Fitting a nanobody to a charged helical surface of a CsbD-like protein

A helical surface that mixes leucines with aspartates, glutamates and lysines poses a chemical problem: a binder must cover the nonpolar groups without leaving the neighbouring charges deprived of both water and hydrogen-bond partners. Here that surface belongs to a CsbD-like domain-containing protein from Bacteroidota, and the binder is a nanobody.

Target sequence: MDKLQLKGKWNQLKGAVKQEWADLTDDDLLYVEGKEDELLGRIQEKTGKAKDELLTWLDKKIKDLD

Starting nanobody: QVQLVESGGGLVQAGGSLRLSCAASRSILRNSNIGWYRQAPGKQRELVADITSRGSTNYADSVKGRFTIARDNAKNTAYLQMNSLKPEDTAVYYCNARHETFSSFELWGQGTQVTVSS

The two are predicted to dock like this:
Amino acid sequence: MDKLQLKGKWNQLKGAVKQEWADLTDDDLLYVEGKEDELLGRIQEKTGKAKDELLTWLDKKIKDLD
Amino acid sequence: QVQLVESGGGLVQAGGSLRLSCAASRSILRNSNIGWYRQAPGKQRELVADITSRGSTNYADSVKGRFTIARDNAKNTAYLQMNSLKPEDTAVYYCNARHETFSSFELWGQGTQVTVSS
């Protein structure tokens, strides 16, 4: 996914993230343009998933949104 | 775990050609900017060419008109076509991929040796 896709679809994607990992909070999932790495890092820290695993999961979910 | 693997290096006479390949073990290259770097003994690693996820290319001045970078997202592979090779092109060539959105995700290959004899 590129930055435009992420920015435009984050609220929908965040819903899928919270459904998959219920321990993630709104603060964990705060999207700030330009700080995408920090967002990924917070998700990684709480889920214990590797970055390539999370990126694969997110890419699959964003495709499913349209 | 995703890995990049370079291939296509070797020994070639000046004026010859080689094509390097960089293959990923997972479908991640389509969302990445890909670069080829080289390092000669006793020198710093330098950028040779890069290609963005959208296909925009950039080349070091020393290789413009001789080298062409390309990507094939369906095969999870990037290429460096090296024509009109010179002895000064002798180096270990490394493939790099950096995610376009999550730039802390970066991969390097192990490198492939290119040796150009005079």
């Amino acid at each position: 996914m590129d930055k435009l896709q992420l920015k435009g679809k984050w609220n929908q994607l965040k819903g899928a993230v919270k459904q998959e990992w219920a321990d993630l909070t709104d603060d964990d999932l705060l999207y700030v343009e330009g700080k995408e790495d920090e967002l990924l890092g917070r998700i990684q820290e709480k889920t214990g998933k590797a970055k390539d695993e999370l990126l694969t999961w997110l890419d699959k979910k964003i495709k499913d949104l349209d | 775990q995703v890995q990049l693997v370079e291939s296509g290096g070797g020994l070639v006479q000046a004026g010859g050609s080689l094509r390097l390949s960089c293959a990923a073990s997972r479908s991640i290259l389509r969302n990445s900017n890909i670069g080829w770097y080289r390092q000669a003994p006793g020198k710093q690693r330098e950028l040779v060419a890069d290609i963005t996820s959208r296909g925009s290319t950039n080349y070091a001045d020393s290789v413009k008109g001789r080298f062409t970078i390309a990507r094939d997202n369906a095969k999870n592979t990037a290429y460096l076509q090296m024509n009109s090779l010179k002895p000064e092109d002798t180096a270990v060539y490394y493939c790099n991929a950096r995610h376009e959105t999550f730039s802390s995700f970066e991969l390097w290959g192990q490198g492939t040796q290119v040796t150009v004899s005079s």

All structures and effects on binding are computed, and only experiments could confirm them. Numbering runs sequentially along each chain rather than following an antibody scheme. Each mutant is compared with the parent sequence, meaning the best nanobody up to that point.

1. Asn31→Leu/Asn33→Thr alters the first binding loop, CDR1. Asn31 touches target Met1 and hydrogen-bonds to its backbone and to target Asp59, while Asn33 has no lasting contact. The pair is predicted to improve binding and is carried forward. Leu31 rests against Asp59, Thr33 stays uninvolved, and binder Arg30 gains a salt bridge to Asp59. The loop may sit better, but neither mutation can be credited alone.

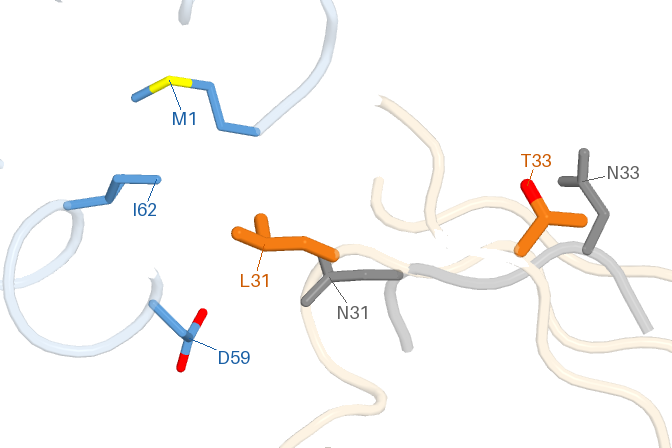
Asn31→Leu/Asn33→Thr, with old side chains in gray, new ones in orange, and target Met1, Asp59 and Ile62 in blue. Here and below, any dashes link polar atoms that lie close in one sampled model; the text follows the consensus of the predictions, so the two can differ.

2. Arg30→Thr removes an arginine that pairs with target Asp59 and hydrogen-bonds to its backbone, but also lies against the like charge of target Lys63. The result is a large predicted loss, and the parent sequence stands. No reliable complex emerges, so the loss cannot be traced to a particular contact.

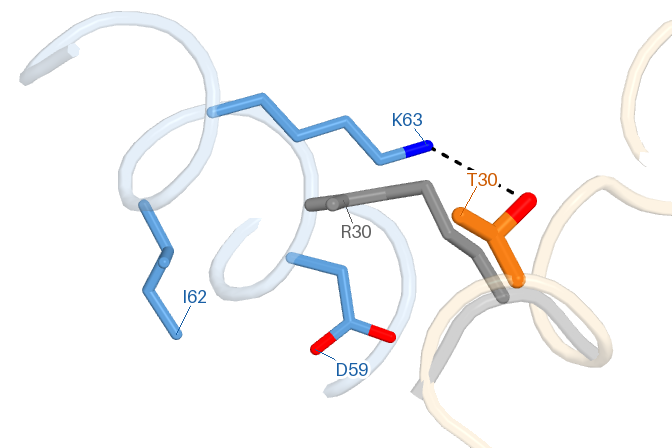
Arg30→Thr beside target Asp59, Ile62 and Lys63.

3. Leu31→Val shortens the side chain lying against target Asp59. Predicted affinity falls, so leucine stays. The nanobody shifts, Val31 meets target Asp2 instead, and binder Val2 loses its hold on target Asp52. Valine may be too short to keep the loop seated as leucine does.

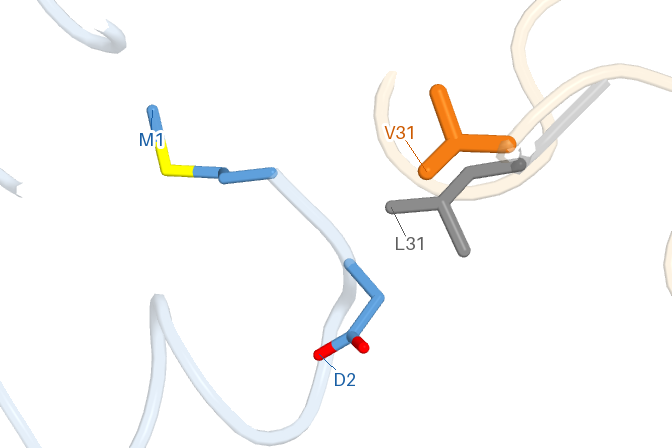
Leu31→Val near target Met1 and Asp2, with the previous binder superimposed on the new pose.

4. Thr101→Ile replaces a hydroxyl with hydrocarbon in CDR3, where threonine touches target Leu6 and Glu36. Predicted binding is essentially unchanged, and threonine is retained. Isoleucine touches the same residues; elsewhere, binder His99 gains a hydrogen bond to target Asp59 as Arg30 loses its salt bridge. Added hydrophobicity apparently offers little here without new surface to cover.

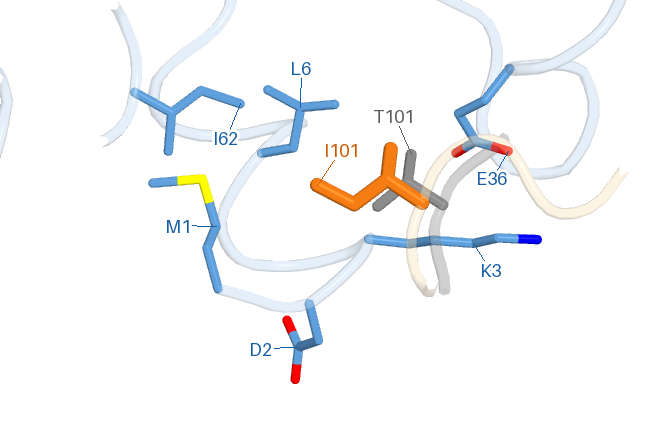
Thr101→Ile among target residues including Lys3, Leu6 and Glu36.

5. Arg30→Thr/Arg54→Ser again removes the arginine beside target Asp59 and Lys63, along with a CDR2 arginine that only grazes target Gln5. Predicted affinity rises, and this mutant becomes the parent sequence. Thr30 hydrogen-bonds to Asp59 through both backbone and side chain, while Ser54 merely brushes target Asp2. Binder Arg26 now meets target Thr56, and Ser27 reaches target Lys60 and Lys63. Comparison with mutant 2 shows that the effect of Thr30 depends on position 54, although that position's faint contacts do not explain why.

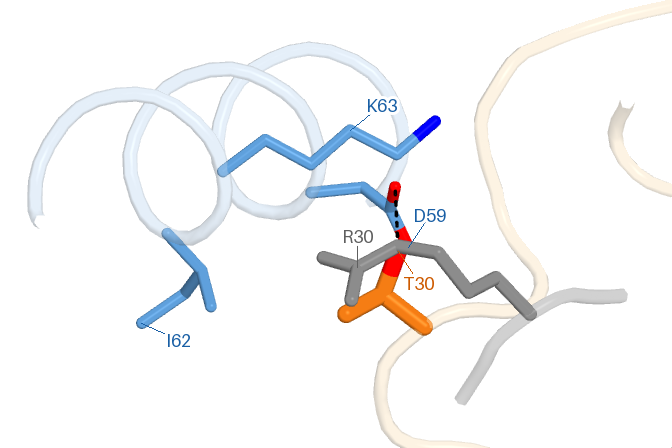
The Arg30→Thr mutation of this pair, with target Asp59, Ile62 and Lys63.

6. Ser27→Asn/Leu29→Gly changes a serine that hydrogen-bonds to target Asp59 and Lys63 and touches Lys60, plus a leucine whose backbone bonds to Asp59. Together they are predicted to impair binding severely and are dropped. The nanobody cannot be placed with confidence. Glycine may loosen the loop, or asparagine may fit poorly in serine's place.

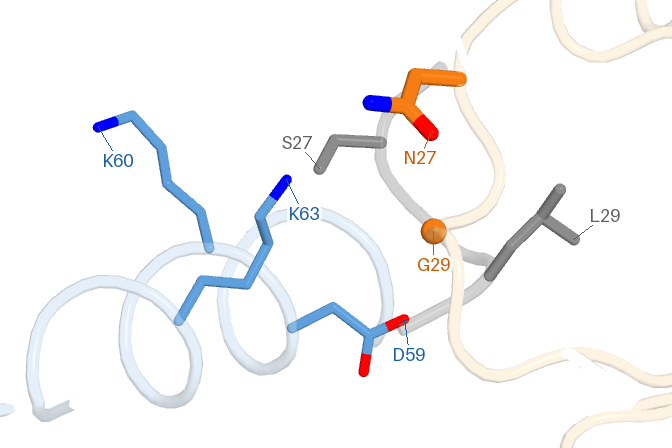
Ser27→Asn/Leu29→Gly with target Asp59, Lys60 and Lys63.

7. Ile28→Thr puts a smaller, polar residue where isoleucine leans on target Asp52 and Leu55. Predicted affinity falls steeply, and isoleucine is kept. In a shifted complex, Thr28 touches target Thr56, while binder Arg26 and Ser27 lose contacts. Nonpolar packing at position 28 probably helps align CDR1 along the helix.

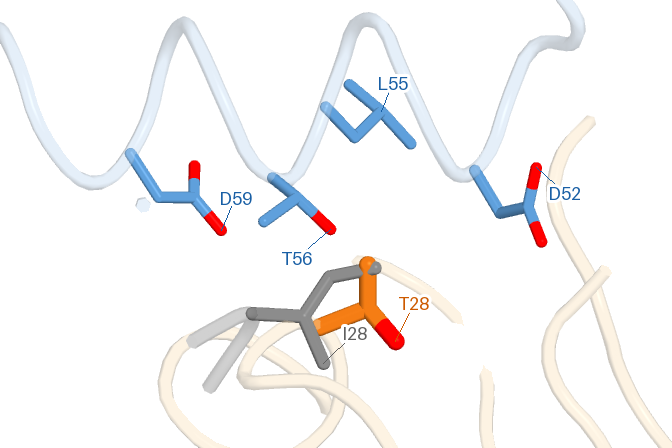
Ile28→Thr beside target Asp52, Leu55, Thr56 and Asp59.

8. Leu31→Tyr introduces an aromatic ring where leucine now contacts target Ile62. This is predicted to diminish binding and is not adopted. The tyrosine touches both Asp59 and Ile62, but binder Ser27 loses target Asp59 and Lys60, and Ile28 loses target Asp52. The larger side chain seems to be accommodated at its neighbours' expense.

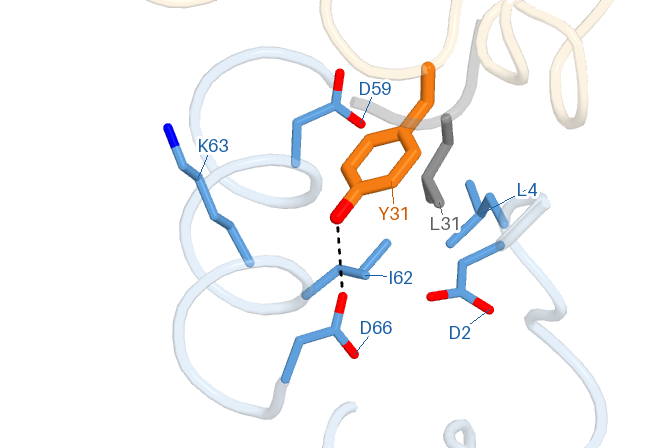
Leu31→Tyr among target residues including Asp59, Ile62 and Lys63.

9. Thr30→Val/Phe102→Tyr removes the hydroxyl that bonds to target Asp59 and adds one to a ring nestled among target Leu6, Glu36, Leu40, Leu55 and Leu58. A large predicted loss leaves the parent sequence in place. There is no dependable structure to inspect, but either losing a hydrogen bond or burying a hydroxyl among leucines could be costly.

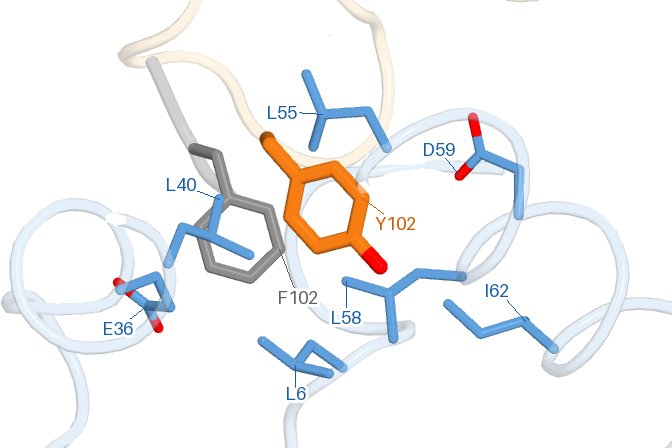
Phe102→Tyr with target residues including Leu6, Glu36, Leu40, Leu55 and Leu58.

10. Ile28→Tyr/Phe102→Asn enlarges the residue against target Asp52 and Leu55 and swaps the ring in the leucine-rich pocket for a small amide. Predicted affinity falls sharply, and the mutant is discarded. Its placement on the target is uncertain. Asparagine is a poor chemical match for that pocket, though crowding by Tyr28 could also contribute.

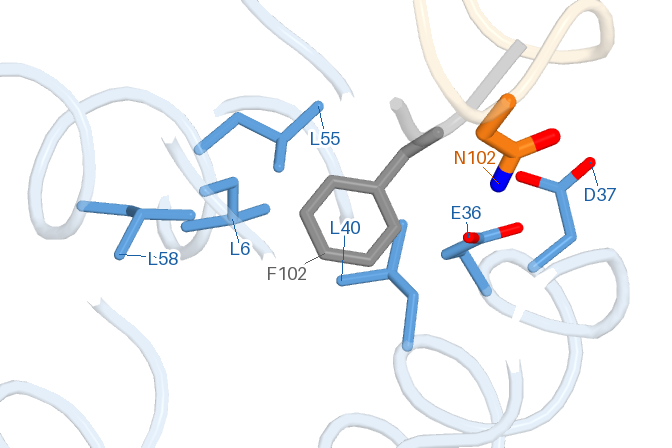
Phe102→Asn, overlaid on the earlier design's pose, with target residues including Leu6, Leu40, Leu55 and Leu58.

11. Ser27→Thr/Phe105→His adds a methyl group beside target Asp59, Lys60 and Lys63 and replaces the ring covering target Lys51, Asp52 and Leu55. The combination is predicted to diminish binding greatly and is set aside. No clear binding arrangement is found. The more polar histidine may cover its patch poorly, or threonine may disturb the CDR1 hydrogen bonds.

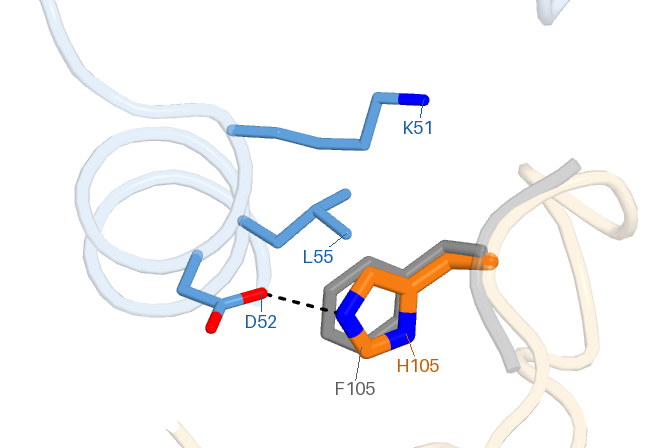
Phe105→His beside target Lys51, Asp52 and Leu55.

12. Thr30→Glu places a negative charge where threonine hydrogen-bonds to target Asp59. The predicted loss is large, so threonine remains. Glu30 forms a salt bridge with target Lys63, but the nanobody moves, and both position 30 and Ser27 lose their bonds to Asp59. Repulsion between the carboxylates is a plausible cause, apparently outweighing the new ion pair.

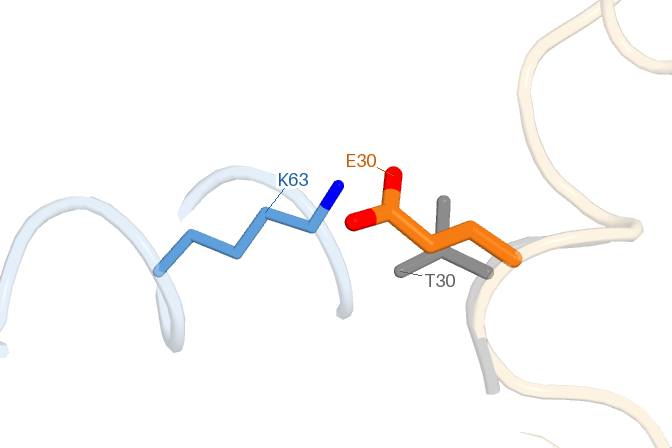
Thr30→Glu and target Lys63, with the previous binder superimposed on the new pose.

13. Leu29→Val/Phe105→Trp alters a residue whose backbone bonds to target Asp59 and enlarges the ring over target Lys51, Asp52 and Leu55. These mutations are predicted to impair binding strongly, and neither is kept. The complex rearranges, leaving Val29 without a stable contact and Trp105 touching Lys51 and Leu55 but not Asp52. Branching near the backbone at 29, bulk at 105, or both may be responsible.

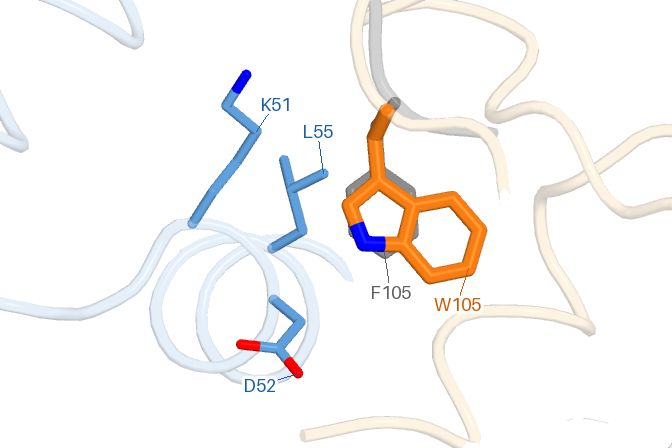
Phe105→Trp beside target Lys51, Asp52 and Leu55.

14. Thr101→Leu gives a longer, nonpolar side chain to the position touching target Leu6 and Glu36. It is predicted to boost binding greatly and joins the parent sequence. Leu101 keeps those partners and also reaches the target's Trp10 and Tyr31, while binder Leu31 gains target Met1 and Lys9. Isoleucine was neutral, albeit in an earlier parent sequence, so shape probably matters: leucine branches farther from the backbone and may better reach the aromatic rings.

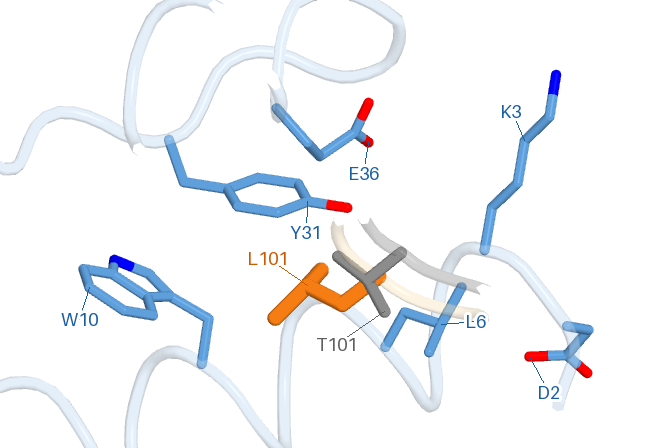
Thr101→Leu with target residues including Leu6, Trp10, Tyr31 and Glu36.

15. Leu101→Ile/Phe102→Leu changes the leucine against target Leu6, Trp10, Tyr31 and Glu36, and the phenylalanine now against target Trp10, Glu36, Leu39, Leu40 and Leu55. Predicted affinity falls far below that of the parent sequence, which is retained. Ile101 keeps only Leu6, while Leu102 loses Trp10 and Leu39 and meets target Asp37 and Lys51. Neither reaches Trp10, suggesting that the pair fills the pocket less well.

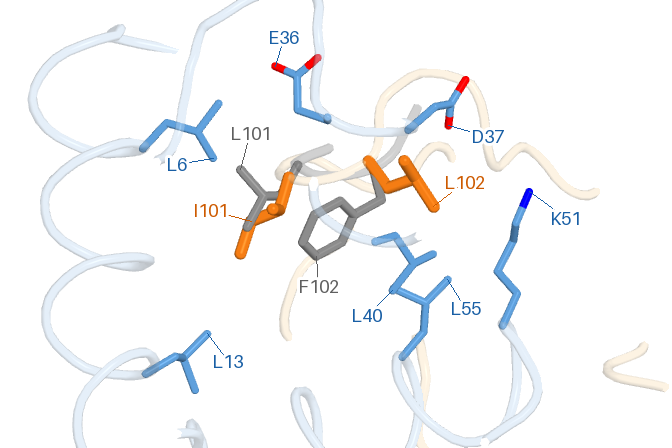
Leu101→Ile/Phe102→Leu among target residues including Leu6, Glu36, Leu40 and Leu55.

16. Ile28→Thr/Phe102→Leu shrinks both the isoleucine on target Leu55 and the ring between target Trp10 and the pocket leucines. A heavy predicted loss rules it out, and no trustworthy complex is obtained. Because Thr28 was already damaging alone, this mutant says little about Leu102 itself.

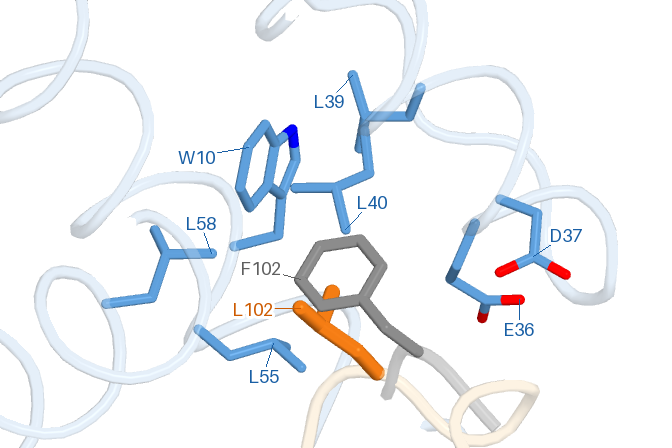
Phe102→Leu with target residues including Trp10, Leu39, Leu40 and Leu55.

17. Ser104→Trp replaces a small residue that hydrogen-bonds to target Asp37 and Lys51. The mutation is predicted to impair binding severely and is rejected. Tryptophan lies against target Asp37, Leu40 and Lys51 and still bonds to Asp37, but the backbone bond to Asp37 and the bond to Lys51 disappear. Binder Val2 also leaves target Asp52. Extra bulk seems a poor trade for serine's close polar fit.

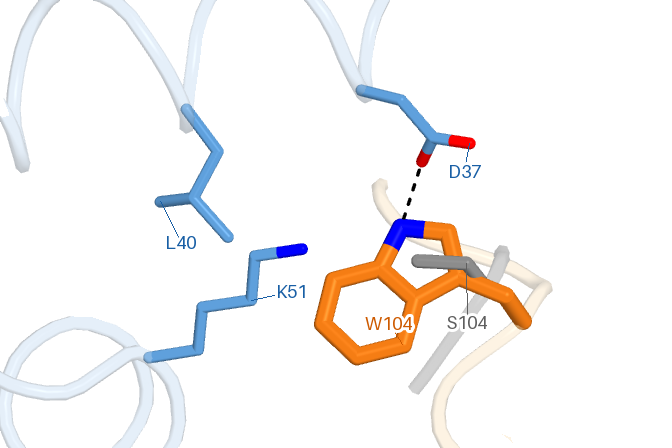
Ser104→Trp beside target Asp37, Leu40 and Lys51.

The best design is mutant 14, which carries Arg30→Thr/Asn31→Leu/Asn33→Thr/Arg54→Ser/Thr101→Leu. It shows a large predicted gain over the starting nanobody, and its interface is modelled with confidence.

Final sequence: QVQLVESGGGLVQAGGSLRLSCAASRSILTLSTIGWYRQAPGKQRELVADITSSGSTNYADSVKGRFTIARDNAKNTAYLQMNSLKPEDTAVYYCNARHELFSSFELWGQGTQVTVSS

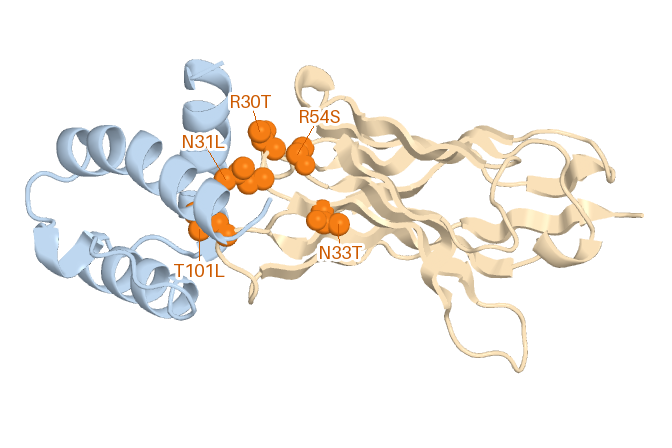
The final complex, with the target in pale blue, the binder in pale orange, and side chains that differ from the start as orange spheres.

For this target, the predictions favor a nonpolar centre bordered by small hydrogen-bonding residues. In CDR3, that means leucine at 101 to reach target Trp10 and Tyr31, phenylalanine at 102 in the leucine-rich pocket, and phenylalanine at 105 over target Leu55, although both phenylalanines were only changed alongside other residues. Beside them, the backbone of Ser103 and the compact Ser104 engage target Asp37.

In CDR1, the predictions favor nonpolar Ile28 against target Leu55, leucine over valine or tyrosine at 31, and hydrogen bonds to target Asp59 from Ser27, Thr30 and the backbone of Leu29. Thr30 is favored only in the company of Ser54. They argue against a smaller polar residue at 28, a negative charge at 30 and bulk at 104, and more tentatively against polar groups in the pocket. In these models, a new contact is seldom worth disrupting the hydrogen bonds around the target's aspartates.